Client: The target is a TetR family transcriptional regulator from Rhodobacterales.

Its sequence: MNQKITRRDAEATKERILTIGIKEFCENGYSGSRIQNIAENSNCNIRMIYHYFENKEGLYKAALERVYGTIRGSEAELGLTELDPVTAIRSLIEFTFDHHLQNRELVDLVVVENVQRGRYLNRIESISQESSELIDKIERVLVAGEEQGLFRKTDAFQLYVSILSLSFFHLSNAHTLSIMYDRNLSEPEWISERRIHVVQLILAGLKAHEPVVMTS

The starting nanobody, numbered sequentially along the chain: QVQLQESGGGLVQAGGSLKLSCTASGLTPDFFNMGWFRQIARKKREFVASIELIIDYPNYLDSVKGRFIISRDDAKNTLYLQMNSLKPEDTAVYYCAASKTSSLLLSEEEVDYWGQGTQVTVSS

Predicted structure:
Amino acid sequence: MNQKITRRDAEATKERILTIGIKEFCENGYSGSRIQNIAENSNCNIRMIYHYFENKEGLYKAALERVYGTIRGSEAELGLTELDPVTAIRSLIEFTFDHHLQNRELVDLVVVENVQRGRYLNRIESISQESSELIDKIERVLVAGEEQGLFRKTDAFQLYVSILSLSFFHLSNAHTLSIMYDRNLSEPEWISERRIHVVQLILAGLKAHEPVVMTS
Amino acid sequence: QVQLQESGGGLVQAGGSLKLSCTASGLTPDFFNMGWFRQIARKKREFVASIELIIDYPNYLDSVKGRFIISRDDAKNTLYLQMNSLKPEDTAVYYCAASKTSSLLLSEEEVDYWGQGTQVTVSS
């Protein structure tokens, strides 16, 4: 047996199981998900799932690591501290909005895990470190903007939570909001208008009270 | 329909001042930047100044920094360029520009709408 081909096949199988597992957890929650369904939908022997992930909890933690790892990795590529402060914050807002829109599994799994009060996320040590690094970068951007007279003094963590919430809520609650207000929050035009609104609202809230610029 | 109408150009002696105005209509909320560009003869339009429309964050070409001041009057939907200490090399057609770019407006390739231009001539 060619070792390189076997390793490649194993990685593809593991990836297929994880992708299908993520869908199962998003649709059914942690408690309602069945490894048997994941095996059937992955076209694999259930023993392979246990081989790669040990148990249901192991697969679920891998799902959380995947969705959180992806957004953290992409955030690191934004170069926030290398941009002017206004472009940096706008870039973070637009990225966060677009990432949630394009990666609904993250939105769904955040909801699933919060219903469980973070029981399994708490057991993943790498998540905490990467999140702390982002907040430090945001703080550096905010300090630079304040020093330039562009931003009012603003807490980095509060700002980031505002960015998350405004980029998240219309997706996590799209179904109930759409029903209650007789609107389709999945309409591309509405989402486009929402994106602009979120950028404007957050940046307007950051703006320094008034510029001290004397025209001669 | 975005429309940009410039005014305030003219002839002025070196060392003098002019204030350009650009009245905008039809700007939708997805326009994040406005600015001024200038064109000498048939060369590429050169960035002069821009302003980010939410924070009012101005940017300037190095050679005009300290002499030109970009500003806005939101109530009148009007962009201004106060040009002080004018030099003969500032002679050009000045264009108002509006852009949907998410980054700073620094080049003509990022402009979505142009005004018709106003001539500024600085005599020796």

Consultant: Every structure and effect on binding here is a model's prediction, with nothing measured.

Client: What does Y57R do in the nanobody's CDR2?

Consultant: It is predicted to be deleterious. Tyr57 rests against the target's Asp84, Val86 and Leu150, and with arginine the model finds no reliable placement for the binder. A flexible, charged side chain probably suits that valine and leucine less than an aromatic ring does. The starting design remains the template, the best design so far.

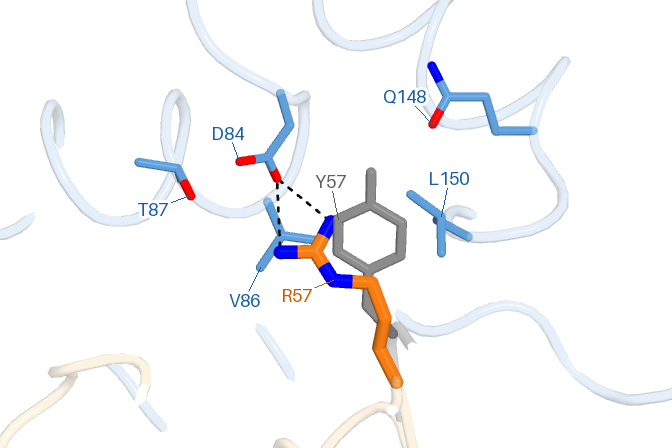
Y57R near target Asp84, Val86 and Leu150, with the old side chain gray, the new one orange and target residues blue. Only one of the repeated predictions is pictured each time, with dashes for its possible hydrogen bonds; only those that persist from model to model count as bonds in the text.

Client: And I54P+S102T, in CDR2 and CDR3?

Consultant: This variant underperforms in silico and is dropped. Binder Ile54 lies against the target's helical Gln200, Leu203 and Ala204, while Ser102 hydrogen-bonds to target Glu94 and makes a backbone hydrogen bond to Arg90. The new contacts are uncertain. Proline could distort its loop or threonine crowd a polar site, but their effects can't be separated.

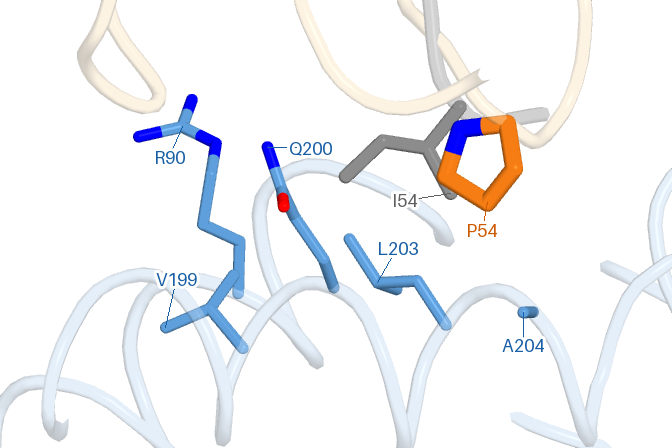
I54P beside target Gln200, Leu203 and Ala204.

Client: What about E52N+I54L, both in CDR2?

Consultant: That is a far better predicted binder, and it becomes the template. Glu52 has a salt bridge with target Arg90 and leans on Val86, whereas Asn52 only grazes Val86. Leu54 keeps the target's Gln200 and Leu203 and trades Ala204 for Val199.

The whole binder also shifts. Its Phe32 reaches target Ile196, and its Lys100 gains a backbone hydrogen bond to Arg90. Its Ser102 exchanges the earlier bonds for one to target Thr87, and its Tyr57 leaves Val86. The new fit may outweigh the lost salt bridge, though neither substitution can be credited alone.

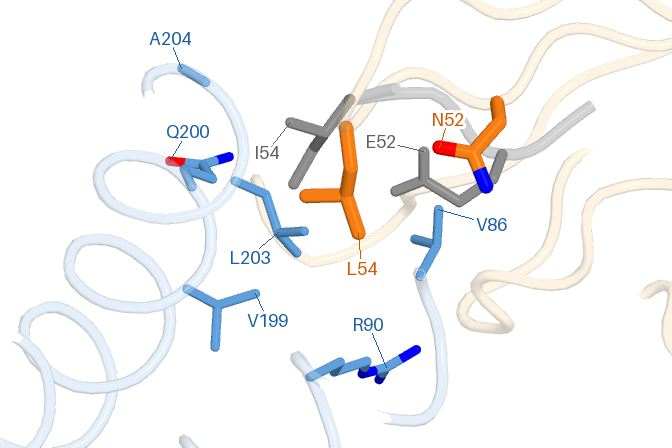
E52N+I54L among target Val86, Arg90, Val199, Gln200 and Leu203.

Client: How does P29F+I55V compare with that template?

Consultant: It is computed to be strongly unfavorable. Pro29 in CDR1 makes a backbone hydrogen bond to target Gln200, and Ile55 in CDR2 nestles among the target's Val86, Leu150, Leu203 and Lys207. The variant has no dependable pose. Losing proline's rigidity or shortening a well-enclosed side chain could each be responsible.

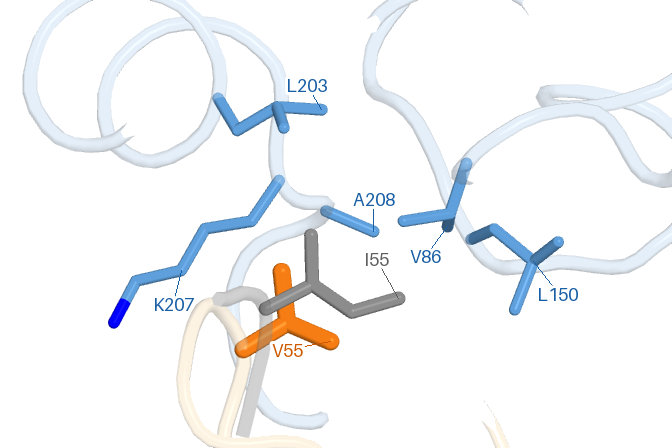
I55V overlaid on the template's pose, near target Val86, Leu150, Leu203 and Lys207.

Client: What happens with L104Q in CDR3?

Consultant: By the model, it is much less likely to bind. Leu104 covers the target's Asp84, Val86 and Leu150, and with glutamine no clear complex emerges. A polar amide is costly to pull out of water, and this largely greasy patch probably offers little in return.

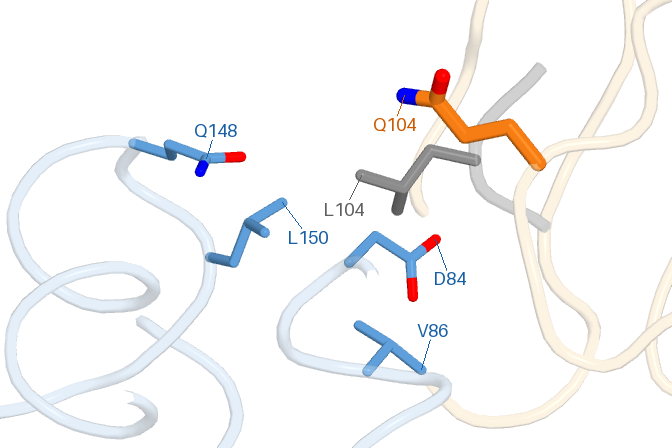
L104Q superimposed on the template's pose, with target Asp84, Val86 and Leu150.

Client: And D56N+Y57M, back in CDR2?

Consultant: The pair makes a poorer predicted binder. Asp56 forms a salt bridge with target Lys207, which neutral Asn56 merely brushes. Tyr57 presses on target Leu150, while Met57 only skims Gly149 and Leu150. Both positions loosen their hold on the target's loops, so either could account for the decline.

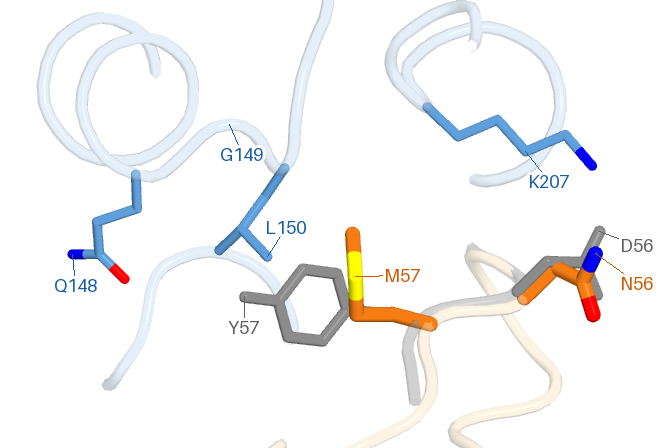
D56N+Y57M facing target Gly149, Leu150 and Lys207.

Client: What does Y57G do?

Consultant: It underperforms badly in silico. Glycine removes the ring that sits on target Leu150, and the binder's position becomes uncertain. It may also make CDR2 floppier. Together with the arginine and methionine variants, this suggests that the broad aromatic surface is useful here.

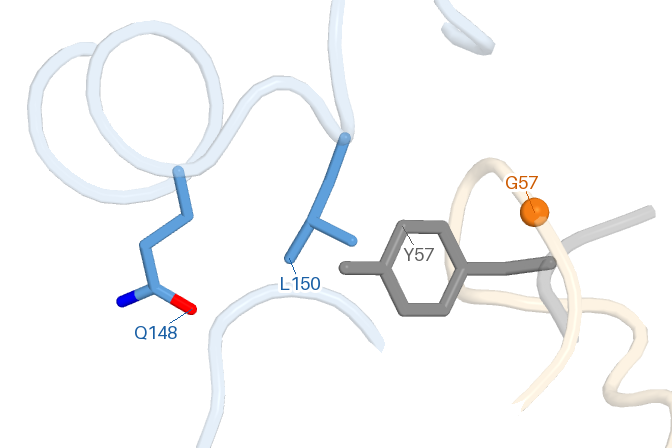
Y57G placed on the template's pose, beside target Gln148 and Leu150.

Client: How about P29W+T101L, in CDR1 and CDR3?

Consultant: This combination is predicted to be highly deleterious. In the template, Pro29 has its backbone bond to target Gln200, and Thr101 hardly reaches target Arg90. The model can't place the variant reliably. Bulky tryptophan might reshape CDR1, but the leucine may contribute too.

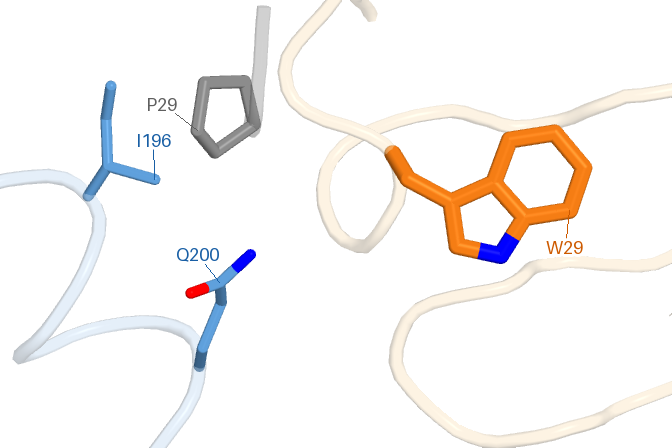
P29W laid over the template's pose, near target Ile196 and Gln200.

Client: What is the outcome for L104V?

Consultant: It outperforms the template in silico and is carried forward with E52N+I54L. Val104 keeps leucine's contacts with target Val86 and Leu150 but gives up Asp84, and the binder's Ser102 now settles against target Arg90. A compact hydrophobic side chain may cover the nonpolar patch without crowding the charged aspartate.

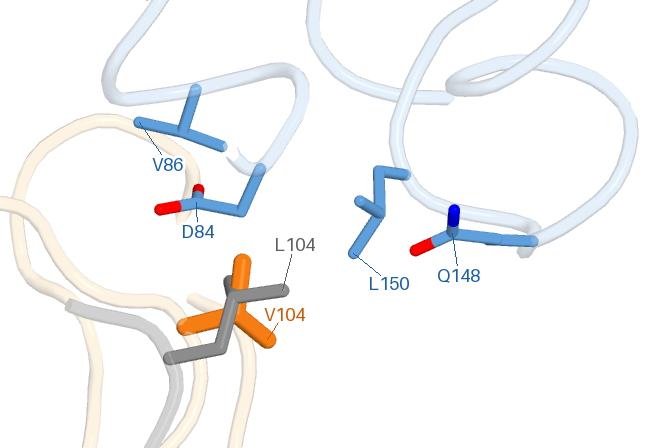
L104V next to target Asp84, Val86 and Leu150.

Client: And S102D, in the same loop?

Consultant: That substitution is computed to be very unfavorable. Ser102 hydrogen-bonds to the target's Thr87 and Arg90, and aspartate leaves no trustworthy pose. An acid beside an arginine looks attractive on paper, but a carboxylate is larger than a hydroxyl and can't donate a hydrogen bond, which may matter more in a snug site.

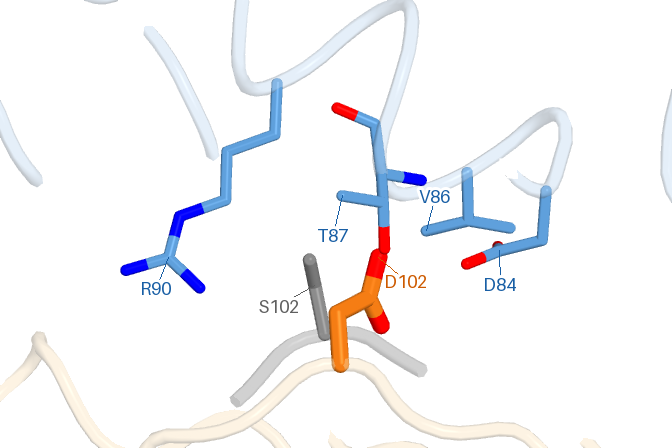
S102D overlaid on the template's pose, with target Asp84, Thr87 and Arg90.

Client: What comes of P29R+V104A?

Consultant: The result is a much poorer predicted binder. Pro29 bonds through the backbone to target Gln200, and Val104 covers target Val86 and Leu150, but the replacements' contacts can't be assigned. Alanine may be too small for that patch, or arginine may unsettle CDR1.

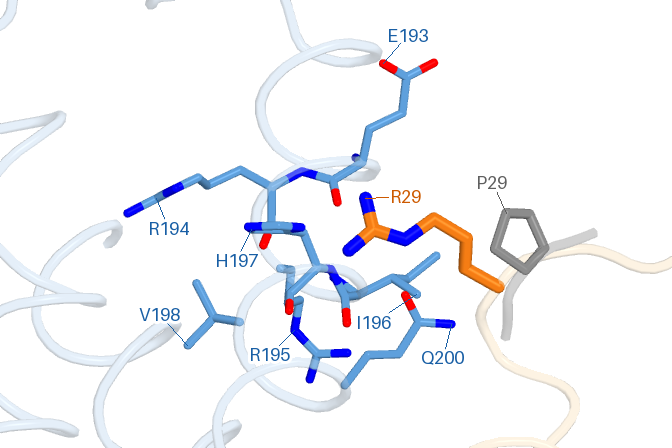
P29R set on the template's pose, near target Glu193, Ile196, His197 and Gln200.

Client: How does T101D fare?

Consultant: It is predicted to be neutral, so the template keeps Thr101. Like threonine, aspartate makes only glancing contact with target Arg90, and no salt bridge appears. Binder Ser103 gains a backbone hydrogen bond to target Thr87 while binder Phe32 loses target Val199, small changes that may cancel.

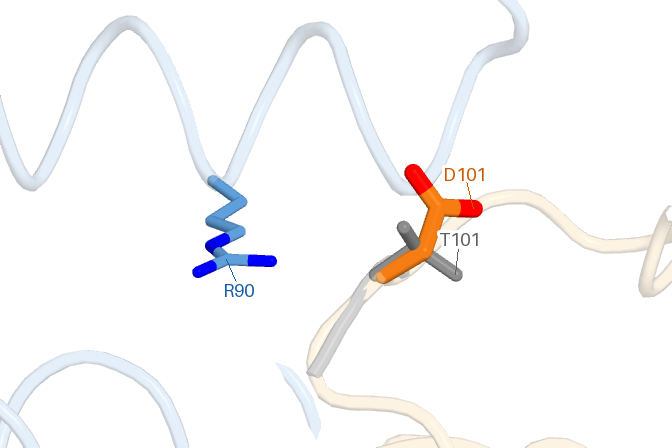
T101D alongside target Arg90.

Client: What about D56Q+S102L?

Consultant: This variant is far less likely to bind, by the model, and has no well-defined pose. Glutamine removes the charge that pairs Asp56 with target Lys207. Leucine puts a larger, nonpolar group where Ser102 bonds to target Thr87 and Arg90. Both are plausible losses, and their shares are unknown.

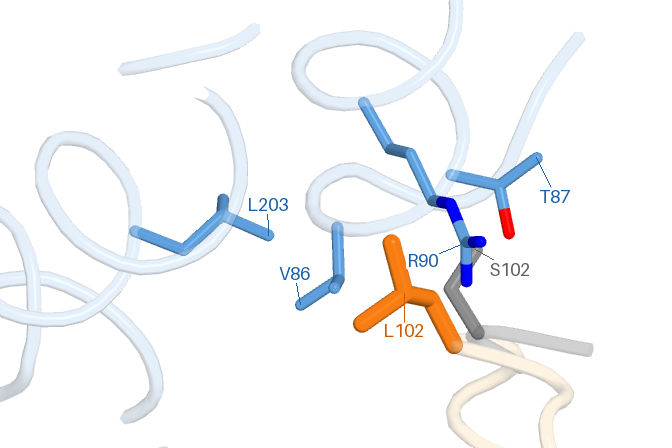
S102L among target Val86, Thr87, Arg90 and Leu203.

Client: And V104N?

Consultant: Asparagine is predicted to be strongly deleterious. Valine lies against target Val86 and Leu150, and after the swap the model settles on no convincing arrangement. The two side chains are similar in size, so polarity is the likelier problem, as with glutamine at this position.

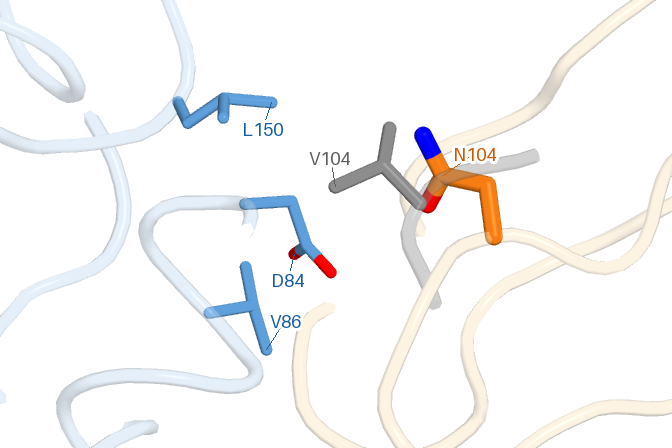
V104N superimposed on the template's pose, beside target Asp84, Val86 and Leu150.

Client: What does P29N+S102W give?

Consultant: In silico it underperforms by a wide margin. It alters both the binder's backbone link to target Gln200 and its polar contact with target Thr87 and Arg90, and the resulting pose is unreliable. Tryptophan may not fit in serine's space. Every Pro29 variant so far carries another substitution, so proline's own importance is unproven.

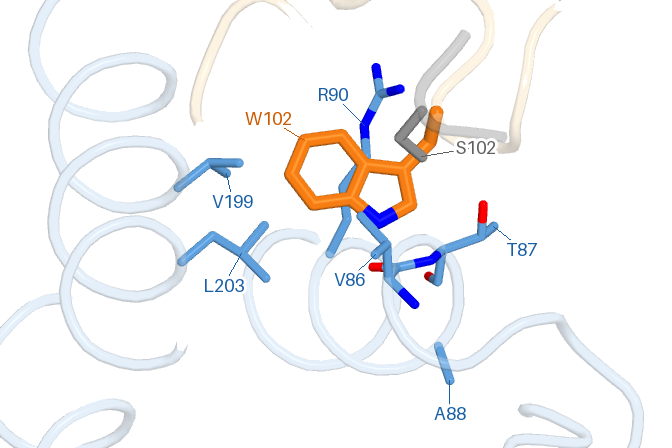
S102W placed on the template's pose, near target Val86, Thr87, Arg90 and Leu203.

Client: How about F32M+S103P, in CDR1 and CDR3?

Consultant: Together they are computed to be highly unfavorable. Phe32 spans the target's Arg90, Ile196 and Val199, while Ser103 lightly brushes target Asp84 and Thr87. No firm contacts can be read for the variant. Methionine lacks the ring's flat face, and proline could bend the loop between binder Ser102 and Val104.

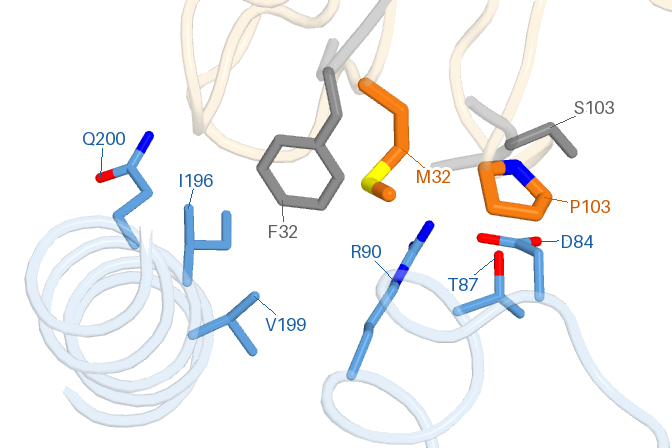
F32M+S103P laid over the template's pose, with target Asp84, Thr87, Arg90, Ile196 and Val199.

Client: What happens with I55L?

Consultant: It is a far poorer predicted binder. Leu55 still meets the target's Val86, Leu150 and Lys207, but loses isoleucine's contact with Leu203. The two residues are isomers, so branching appears to matter here beyond hydrophobicity. That lost contact may not explain the full size of the drop.

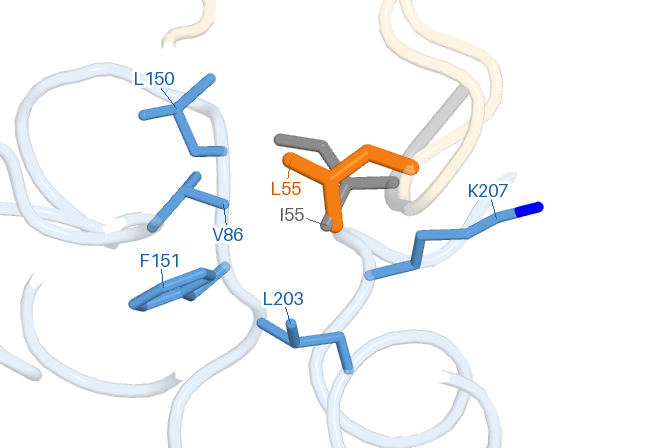
I55L surrounded by target Val86, Leu150, Phe151, Leu203 and Lys207.

Client: And L54Y+S103D?

Consultant: The model rates it less likely to bind. Tyr54 keeps leucine's contacts with target Val199, Gln200 and Leu203. Asp103 makes a backbone hydrogen bond to target Thr87, but presses against the like-charged Asp84, which serine only grazes. In CDR1, Pro29 swaps its bond to target Gln200 for contact with Ile196, while Asp30 and Phe32 both lose Ile196. Charge repulsion or displacement by the larger ring could be the cause.

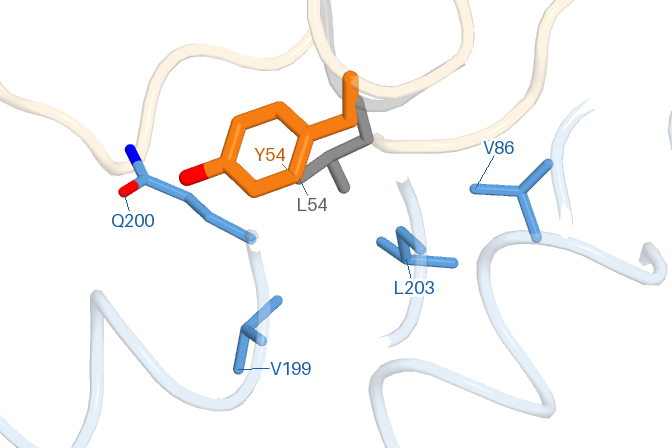
L54Y against target Val86, Val199, Gln200 and Leu203.

Client: Which design is best overall?

Consultant: The template carrying E52N+I54L+L104V. It is a far better predicted binder than the start, though its modelled interface is only moderately confident.

Its sequence: QVQLQESGGGLVQAGGSLKLSCTASGLTPDFFNMGWFRQIARKKREFVASINLLIDYPNYLDSVKGRFIISRDDAKNTLYLQMNSLKPEDTAVYYCAASKTSSVLLSEEEVDYWGQGTQVTVSS

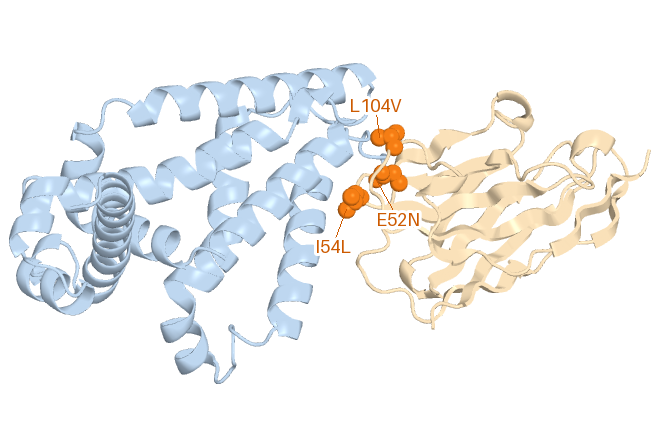
The whole final complex, with the target pale blue, the binder pale orange and the side chains of E52N+I54L+L104V as orange spheres.

Client: So what does this target want from a binder?

Consultant: The predictions favor closely fitted hydrophobic side chains over the target's Val86, Leu150, Ile196, Val199 and Leu203. On the binder, that means isoleucine at 55, aromatic tyrosine at 57 and compact valine at 104, each supported by single substitutions. Leucine at 54 with asparagine at 52 is favored as a pair, and the case for phenylalanine at 32 rests on its contacts and a double substitution.

Around that core, they favor a small serine at binder position 102 for target Thr87 and Arg90 and, less certainly, an acid at 56 for target Lys207. The best design also has backbone hydrogen bonds from its Pro29 to target Gln200 and from its Lys100 to target Arg90.

They argue against polar amides at binder position 104, leucine at 55, loss of the ring at 57 and aspartate at 102. Paired substitutions also suggest caution with bulk at 102, new prolines in the loops, replacing Pro29 or putting an acid beside target Asp84. Adding a negative charge near target Arg90 brings no predicted gain at either 101 or 102, so fit appears to count for more there than opposite charge.